Our target is a DUF7455 domain-containing protein from Dactylosporangium, or possibly one domain of it. The site is a largely hydrophobic patch where strands meet a helix, with charged and polar residues around the rim.

Here is the target: MTPMLISRPAVESVPELVGERCDSCGAAAKAVVTFGDAGDLAFCGHHAKKFGDRISATADKVIVEQGFDWR

And here is the starting nanobody: QVQLQESGGGLVQAGGSLRLSCAASGYTDDIINMGWYRQAPGKEREFVAAILMFGRTNYADSVKGRFTISRDNAKNTVYLQMNSLKPEDTAVYYCAALLAGGINAYYWGQGTQVTVSS

A model of the two together, with the target as the first chain:
């Protein structure tokens, strides 16, 4: 019974991220992280895990490929 | 944790140009994005433009094609080049920065007035 069940970010799974490239390295993205009006950052699997903890506390939403453990 | 200093505002005739600057100081390594919002008298603050940590940009529809956001990482400074200015662009422009890992993650400058006369 904690507010943590409503905490940011909202996480959605999709079967495939089509056309998205990691903003850090250019590889195929496994996650897209949304920051309201400012827009999105996309991450490959490596960089999603590297930045996940620092960014997830501030993101509005994360969209991940089904089956990818983004944290 | 981070301080934002705006400059570059002023009075300009319609059709003219201005360039706003926002210098960030303090713990700037944690900045996820920086950007600009504006508030006209009697209106709510609205998004103008943002640049994210790896260079991706986003713009409000009302300024696309006229405004350009850019960043000088060496100086931790963000610029808003405003071209083809219209009277409806008149507002106080606020720089904003979103920092990673914090509860109150948005930091704001004090604002700079832009006035576009016809």
């Amino acid at each position: 019974m904690t507010p943590m069940l409503i905490s940011r970010p909202a996480v959605e799974s999709v079967p495939e991220l089509v056309g998205e490239r990691c903003d850090s390295c250019g590889a195929a993205a496994k996650a897209v992280v949304t920051f309201g009006d400012a827009g999105d950052l996309a991450f490959c699997g490596h960089h999603a895990k590297k930045f996940g903890d620092r960014i997830s506390a501030t993101a509005d939403k994360v969209i991940v490929e089904q089956g990818f453990d983004w944290r | 944790q981070v301080q934002l200093q705006e400059s570059g505002g002023g009075l300009v005739q319609a059709g003219g140009s201005l360039r706003l600057s926002c210098a960030a100081s303090g713990y700037t390594d944690d900045i996820i994005n920086m950007g600009w919002y504006r508030q006209a008298p009697g209106k709510e603050r609205e998004f103008v433009a943002a640049i994210l940590m790896f260079g991706r940009t986003n713009y409000a529809d009302s300024v696309k094609g006229r405004f350009t956001i850019s960043r000088d990482n060496a100086k931790n400074t963000v610029y808003l080049q405003m071209n083809s200015l219209k009277p409806e662009d008149t507002a106080v422009y606020y720089c904003a920065a979103l920092l990673a890992g914090g509860i109150n993650a948005y930091y704001w400058g004090q604002g700079t007035q832009v006035t576009v006369s016809s």

Every structure and binding outcome here is computed rather than measured. Residues are numbered sequentially along each chain, not by an antibody scheme. Each candidate is built on the current lead and compared with it, beginning with the starting nanobody.

We begin in CDR2 with F54H. The binder's F54 rests against target D23, S24, F43 and F51. Here is the call: predicted binding is sharply down. No reliable pose emerges, but histidine is smaller and more polar, and probably suits those aromatic neighbours poorly.

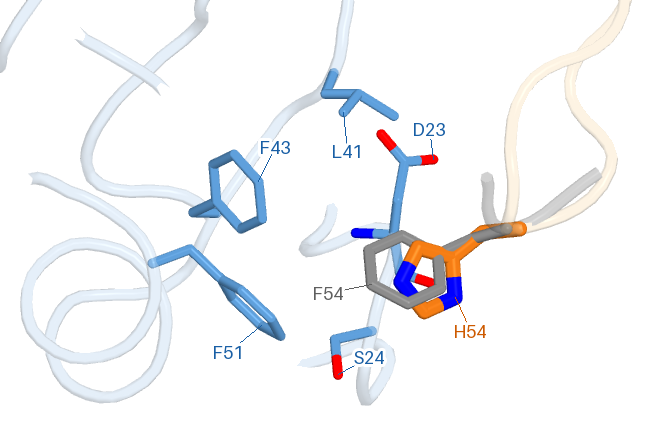
F54H is overlaid on the earlier pose, with the old side chain gray, the new one orange, and target D23, S24, L41, F43 and F51 blue. These views use one predicted model apiece and draw its polar contacts as dashes; the text follows the consensus of the predictions, so the two can differ.

F54G takes that same ring away from target F43 and F51 altogether. When it is applied, contact with the target should weaken greatly. Again the binder has no dependable placement. Glycine presumably leaves a hole and loosens the loop.

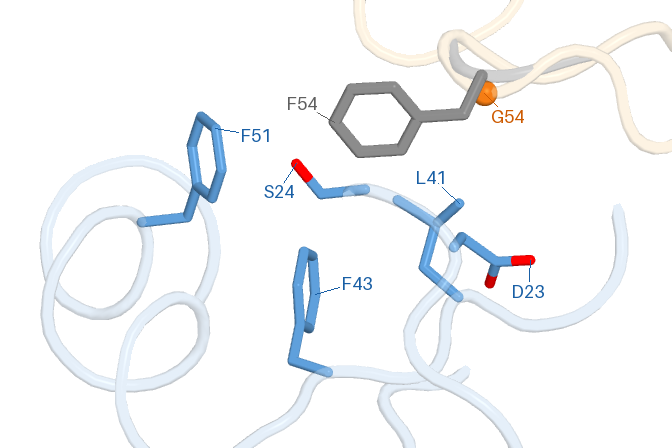
F54G is overlaid on the earlier pose near target D23, F43 and F51.

Over in CDR3, N104Q lengthens a residue with no consistent target contact. The binder bearing it is predicted to stick about as well as the current lead. Glutamine finds no lasting partner either, which likely explains the tie, and the lead stays.

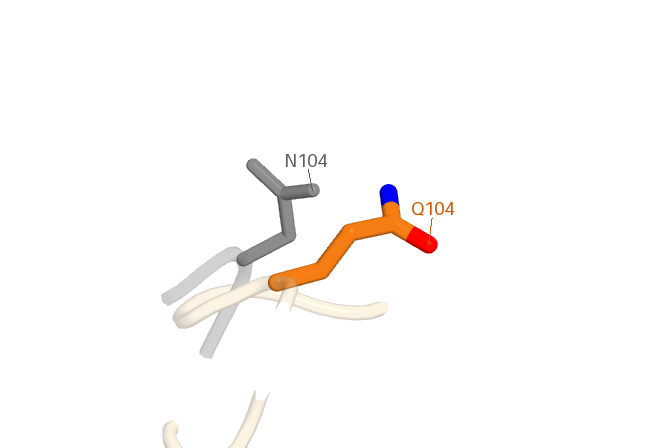
N104Q appears with no target residue close enough to draw.

Now take I32W and N33F in CDR1, where I32 touches target F35 and N33 touches target A38. Introduce both and what you get is an improvement in predicted binding. W32 spreads across target F35, L41, F43, F51, R54 and I55 and hydrogen-bonds to T58, while the binder's F33 covers target F35 and A38. The larger rings plausibly bury more of the hydrophobic patch, though we can't divide the credit. This becomes the current lead.

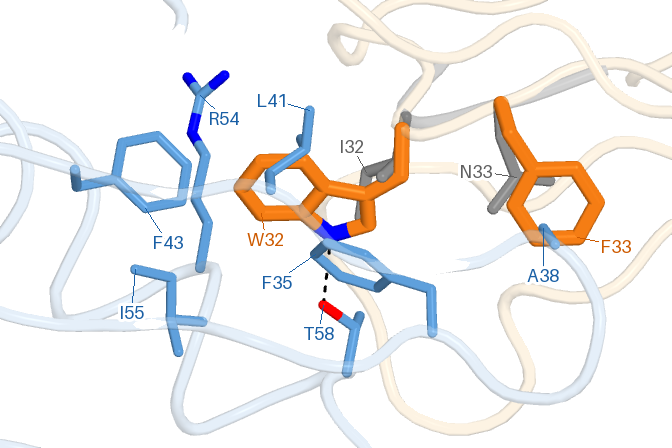
I32W and N33F are shown with target F35, A38, L41, F43, R54, I55 and T58.

Next is G102L, at a CDR3 glycine that only grazes target A57 and T58. What it does, basically, is boost predicted binding. Leucine lies against D53 and R54 on the target's helix. Even charged residues have nonpolar carbon stretches, and leucine probably covers those. We carry it forward.

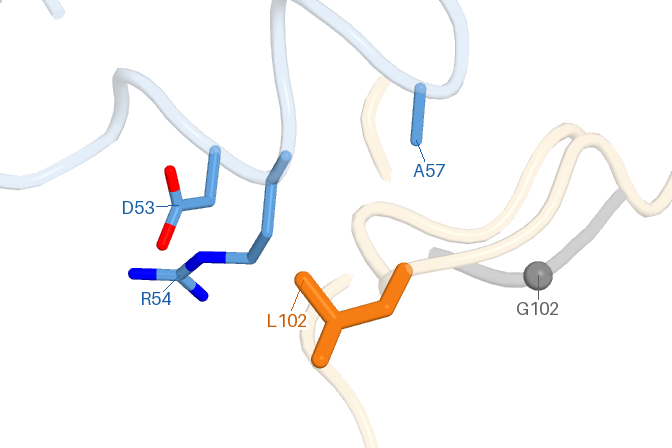
G102L is shown beside target D53, R54 and A57.

W32F with L102R changes both the tryptophan spanning the patch and the leucine on target D53 and R54. The call for this pair: modelled binding is far down. F32 keeps only target F35, R54 and I55, with no hydrogen bond, and R102 merely brushes target T58. The smaller ring may cover too little, and arginine may be repelled by target R54.

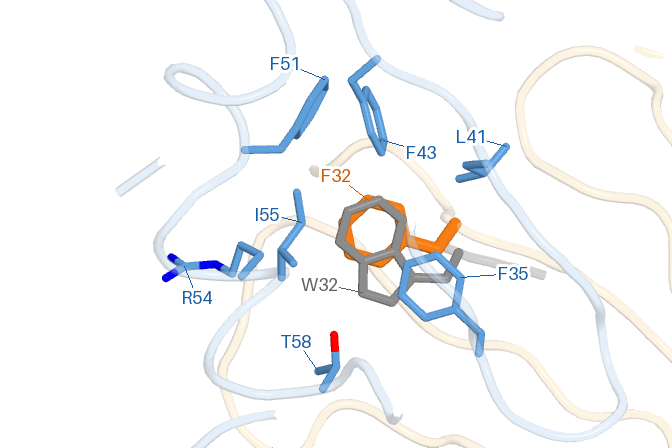
W32F is shown among target F35, L41, F43, F51, R54, I55 and T58.

Now F54H is paired with R56I. In the current lead, F54 touches target D23, S24 and F51, while R56 forms a salt bridge with target D23 and a hydrogen bond to the D40 backbone. With both applied, contact should weaken. The pose shifts: H54 touches target D23 and bonds to the D40 backbone, I56 has no regular partner, and binder D30 loses its salt bridge to target R54. The polar ring may draw the binder out of position, though neither substitution is isolated here.

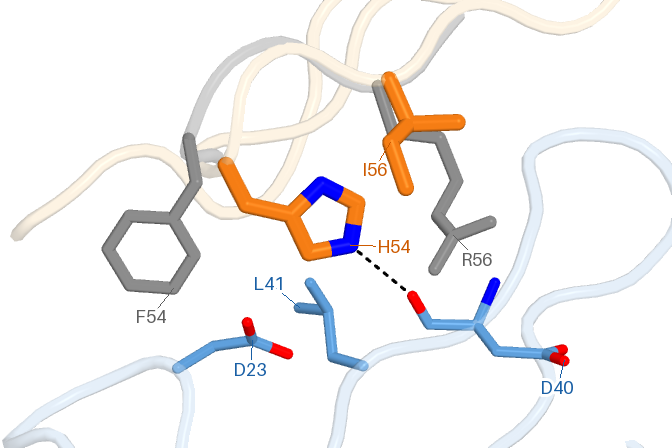
F54H and R56I are shown near target D23, D40 and L41, with the old binder overlaid on the new pose.

Consider G101L with L102V. G101 skims target R54, A57 and T58, and L102 sits on target D53 and R54. This binder is expected to stick far worse than the current lead. L101 hardly reaches target R54, and V102 loses its hold. Valine may be too short, or the loop may need glycine's flexibility at 101.

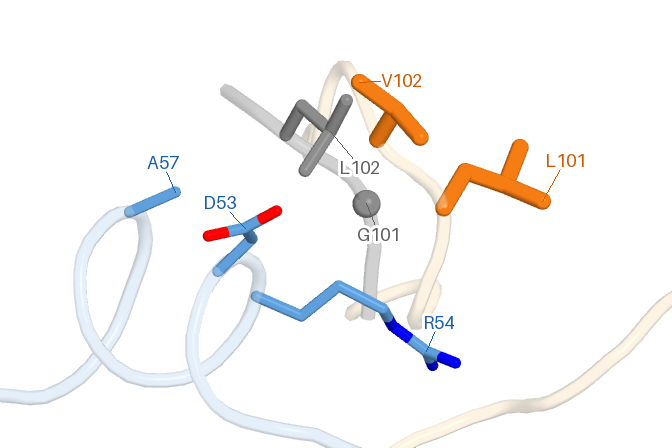
G101L and L102V are shown beside target D53, R54 and A57.

The next candidate combines R56I and N104Q. R56 holds target D23 and the D40 backbone, and N104 now lightly brushes target A57 and T58. Introduce the two and you get better predicted binding. I56 nestles against target D23 and L41, Q104 touches target T58 and hydrogen-bonds to its backbone, and binder L52 picks up target G39. Glutamine did nothing earlier, so its extra reach may matter only with the intervening substitutions in place, or isoleucine may supply the gain. Both join the current lead.

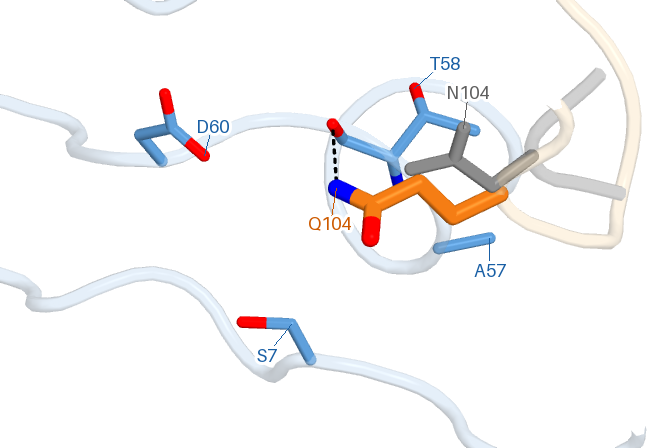
N104Q is shown with target S7, A57, T58 and D60.

L102G puts glycine back where leucine meets target D53 and R54. What that does, basically, is cut predicted binding severely. Those contacts vanish, and Q104 also lets go of target T58. So leucine seems both to grip the helix and to position the rest of CDR3.

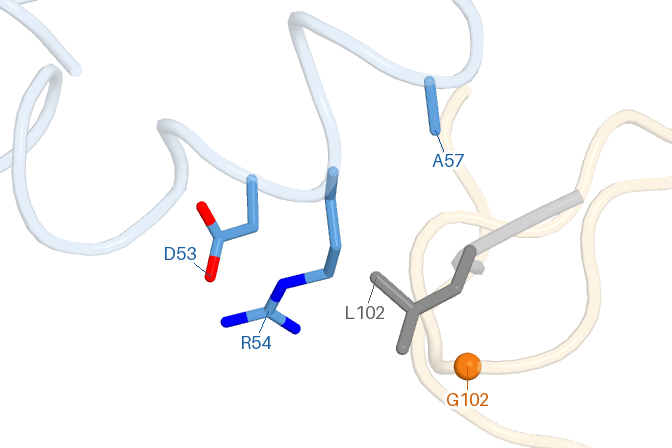
L102G is shown beside target D53, R54 and A57.

L98W enlarges a CDR3 residue that leans on target F35. Here is the call: computed binding is steeply down. W98 touches target A38 instead, W32 loses target L41 and F43, and the salt bridge from binder D30 breaks. The bulky ring probably crowds W32 out of its seat.

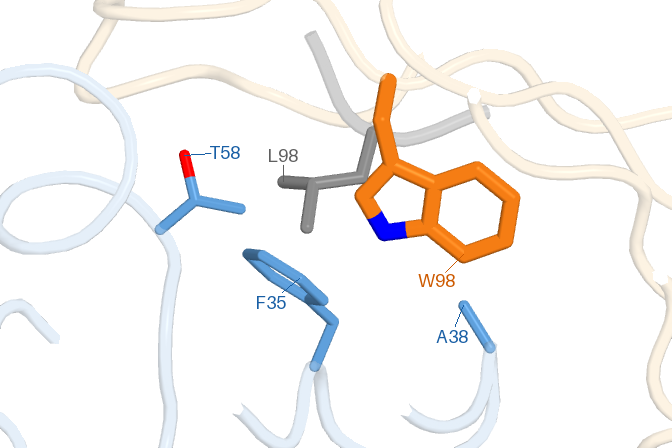
L98W is shown with target F35, A38 and T58.

L52F and L98F replace two leucines, the first on target A38, G39 and L41, the second on target F35. When they are applied, contact should weaken drastically. There is no trustworthy pose to inspect, so crowding by one or both rings is only a guess.

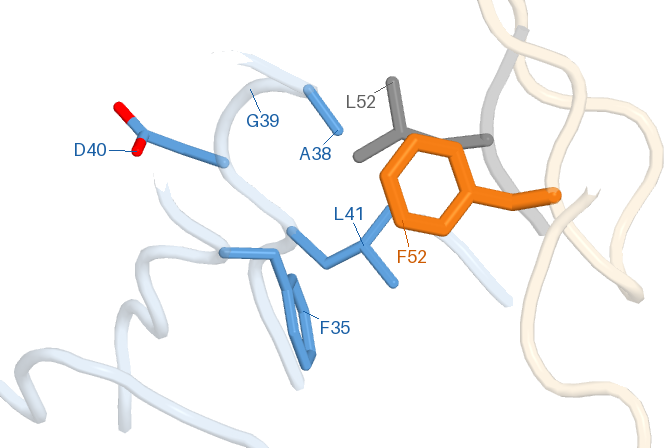
L52F is shown near target F35, A38, G39, D40 and L41.

L99T alters a CDR3 residue that scarcely meets target T58. The binder bearing it is predicted to stick much worse than the current lead. Threonine makes the same faint contact, but L102 leaves target D53 and R54, and Q104 loses its hydrogen bond. L99 may therefore support the loop's shape.

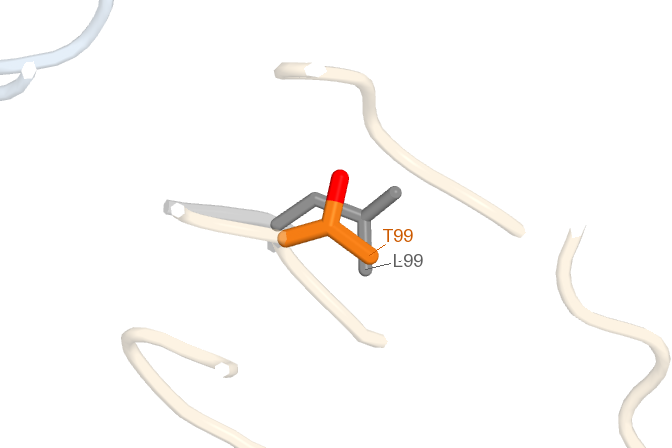
L99T appears with no target residue near enough to draw.

Now L99V comes with Q104N, changing that same leucine near target T58 and the glutamine bonded to the T58 backbone. Introduce these and you get a large decline in modelled binding. V99 has no stable contact, and N104 touches T58 without the hydrogen bond. Asparagine is probably too short, and valine, branched like threonine, may disturb the loop.

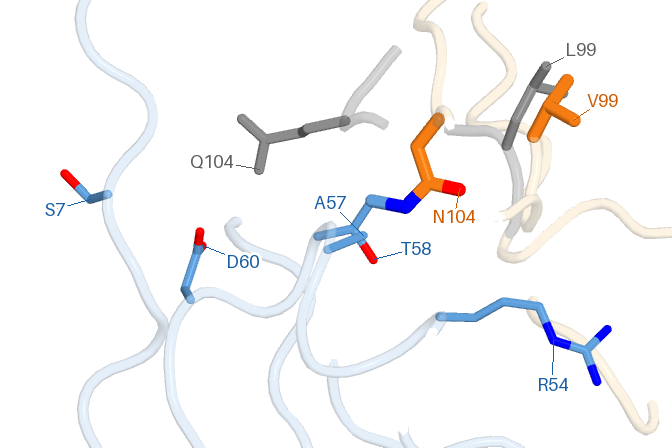
L99V and Q104N are shown with target R54, A57, T58 and D60.

L98I moves a branch point in the side chain touching target F35. Basically, it reduces predicted binding, and by a lot. With no convincing pose, contacts can't tell us why. The two residues are equal in size and similarly greasy, so shape is the likely issue.

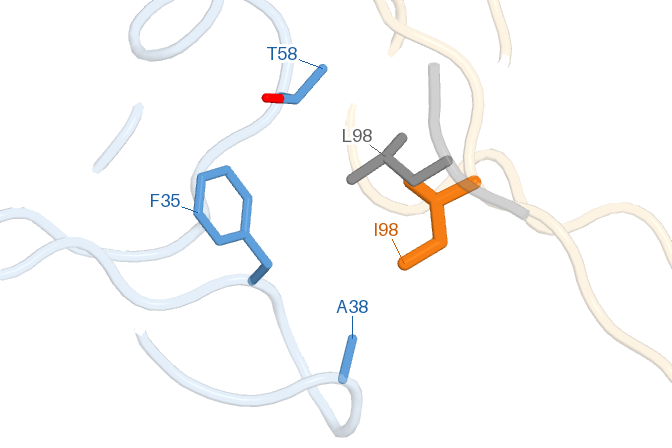
L98I is shown with target F35, A38 and T58.

F54R replaces the binder ring that now contacts target D23, S24, L41, F43 and F51. The call here: predicted binding is down. The new arginine makes a salt bridge with target D23, but the pose shifts, binder M53 leaves target F51, and W32 loses its hydrogen bond. The charge pair apparently can't repay the lost hydrophobic packing.

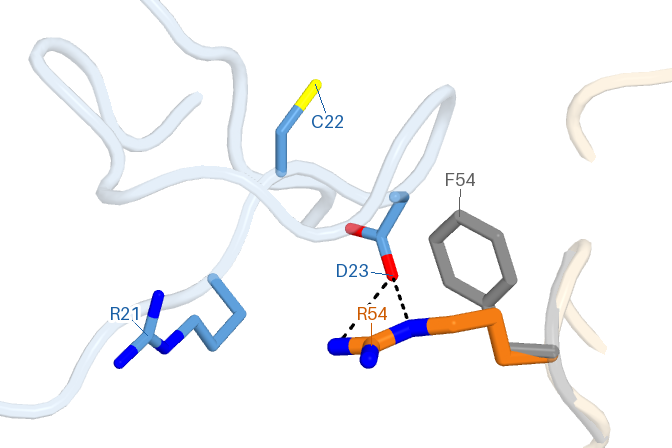
F54R is shown near target R21, C22 and D23, with the old binder overlaid on the new pose.

I32 and N33 return through W32I and F33N, replacing the tryptophan across the patch and the ring on target F35 and A38. With this reversal applied, contact should weaken greatly. I32 reaches only target F35, R54 and T58, N33 hardly engages, and the binder shifts. The later substitutions seem unable to stand in for this aromatic pair.

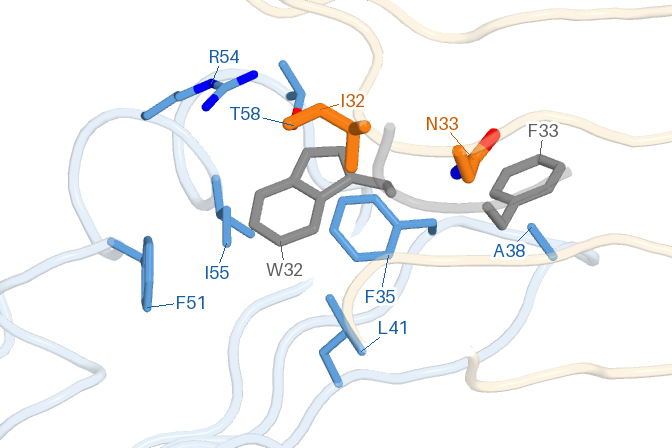
W32I and F33N are shown among target F35, A38, L41, F51, R54, I55 and T58.

F33Y with L102K adds a hydroxyl to the ring on target F35 and A38, and a positive charge where leucine meets target D53 and R54. This binder is expected to stick far worse than the current lead. Its placement is too uncertain to read. A buried hydroxyl could be costly, as could lysine beside the target's arginine.

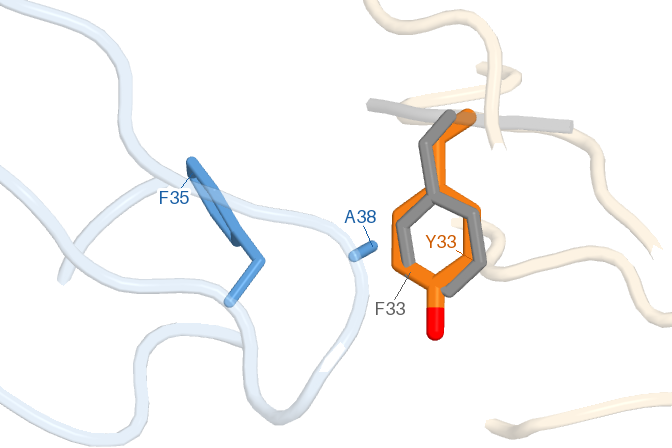
F33Y is shown with target F35 and A38.

Then take N58K with L102Y. N58, in CDR2, hydrogen-bonds to the backbone of target D37 and A38, while L102 covers target D53 and R54. Introduce the pair and what you get is a steep decline in predicted binding. K58 still touches target A38 but loses those bonds, whereas Y102 keeps leucine's partners and Q104 gains a hydrogen bond to target R8. That points toward lysine as the cost, without clearing tyrosine.

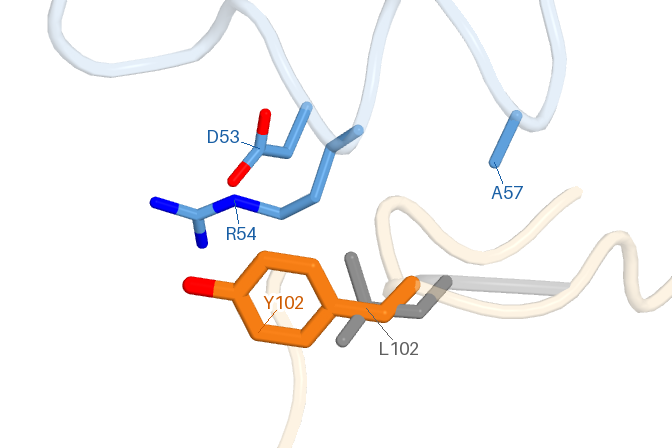
L102Y is shown beside target D53, R54 and A57.

So the best design overall carries I32W, N33F, R56I, G102L and N104Q. It is predicted to bind far better than the start, and its interface is modelled with confidence.

Here is its sequence: QVQLQESGGGLVQAGGSLRLSCAASGYTDDIWFMGWYRQAPGKEREFVAAILMFGITNYADSVKGRFTISRDNAKNTVYLQMNSLKPEDTAVYYCAALLAGLIQAYYWGQGTQVTVSS

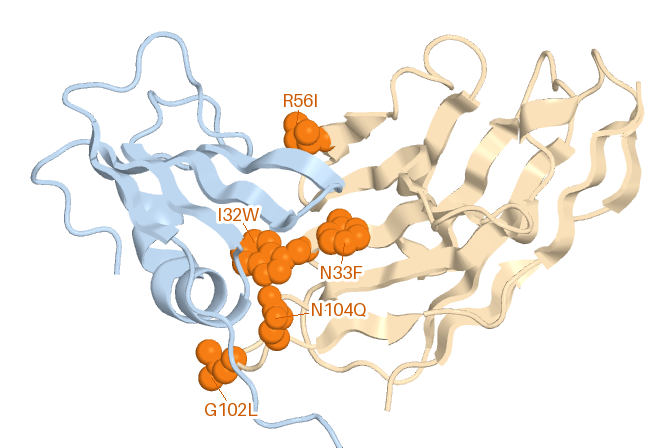
The whole final complex shows the target in pale blue, the binder in pale orange, and side chains changed from the start as orange spheres.

What does this target want from a binder? The predictions favor an aromatic core, with W32 spanning the target's strands and helix, F33 over target F35 and A38, and F54 against target F43 and F51. Around that core they favor leucines: at 52 and 98 for a close fit, at 102 to reach the helix, and at 99, apparently to brace CDR3.

At the rim, they favor polar side chains of suitable length, with binder N58 and Q104 bonding to the target's backbone and binder D30 pairing with target R54. Position 56 can trade its salt bridge for isoleucine's packing, at least alongside Q104 and with F54 intact.

And they argue against shrinking the CDR1 rings, putting glycine or a polar residue at 54, adding bulk at 98, branching next to the backbone at 98 or 99, or stripping the side chain from 102. Positive charges at 58 and 102 also deserve caution, although those appear only in paired substitutions.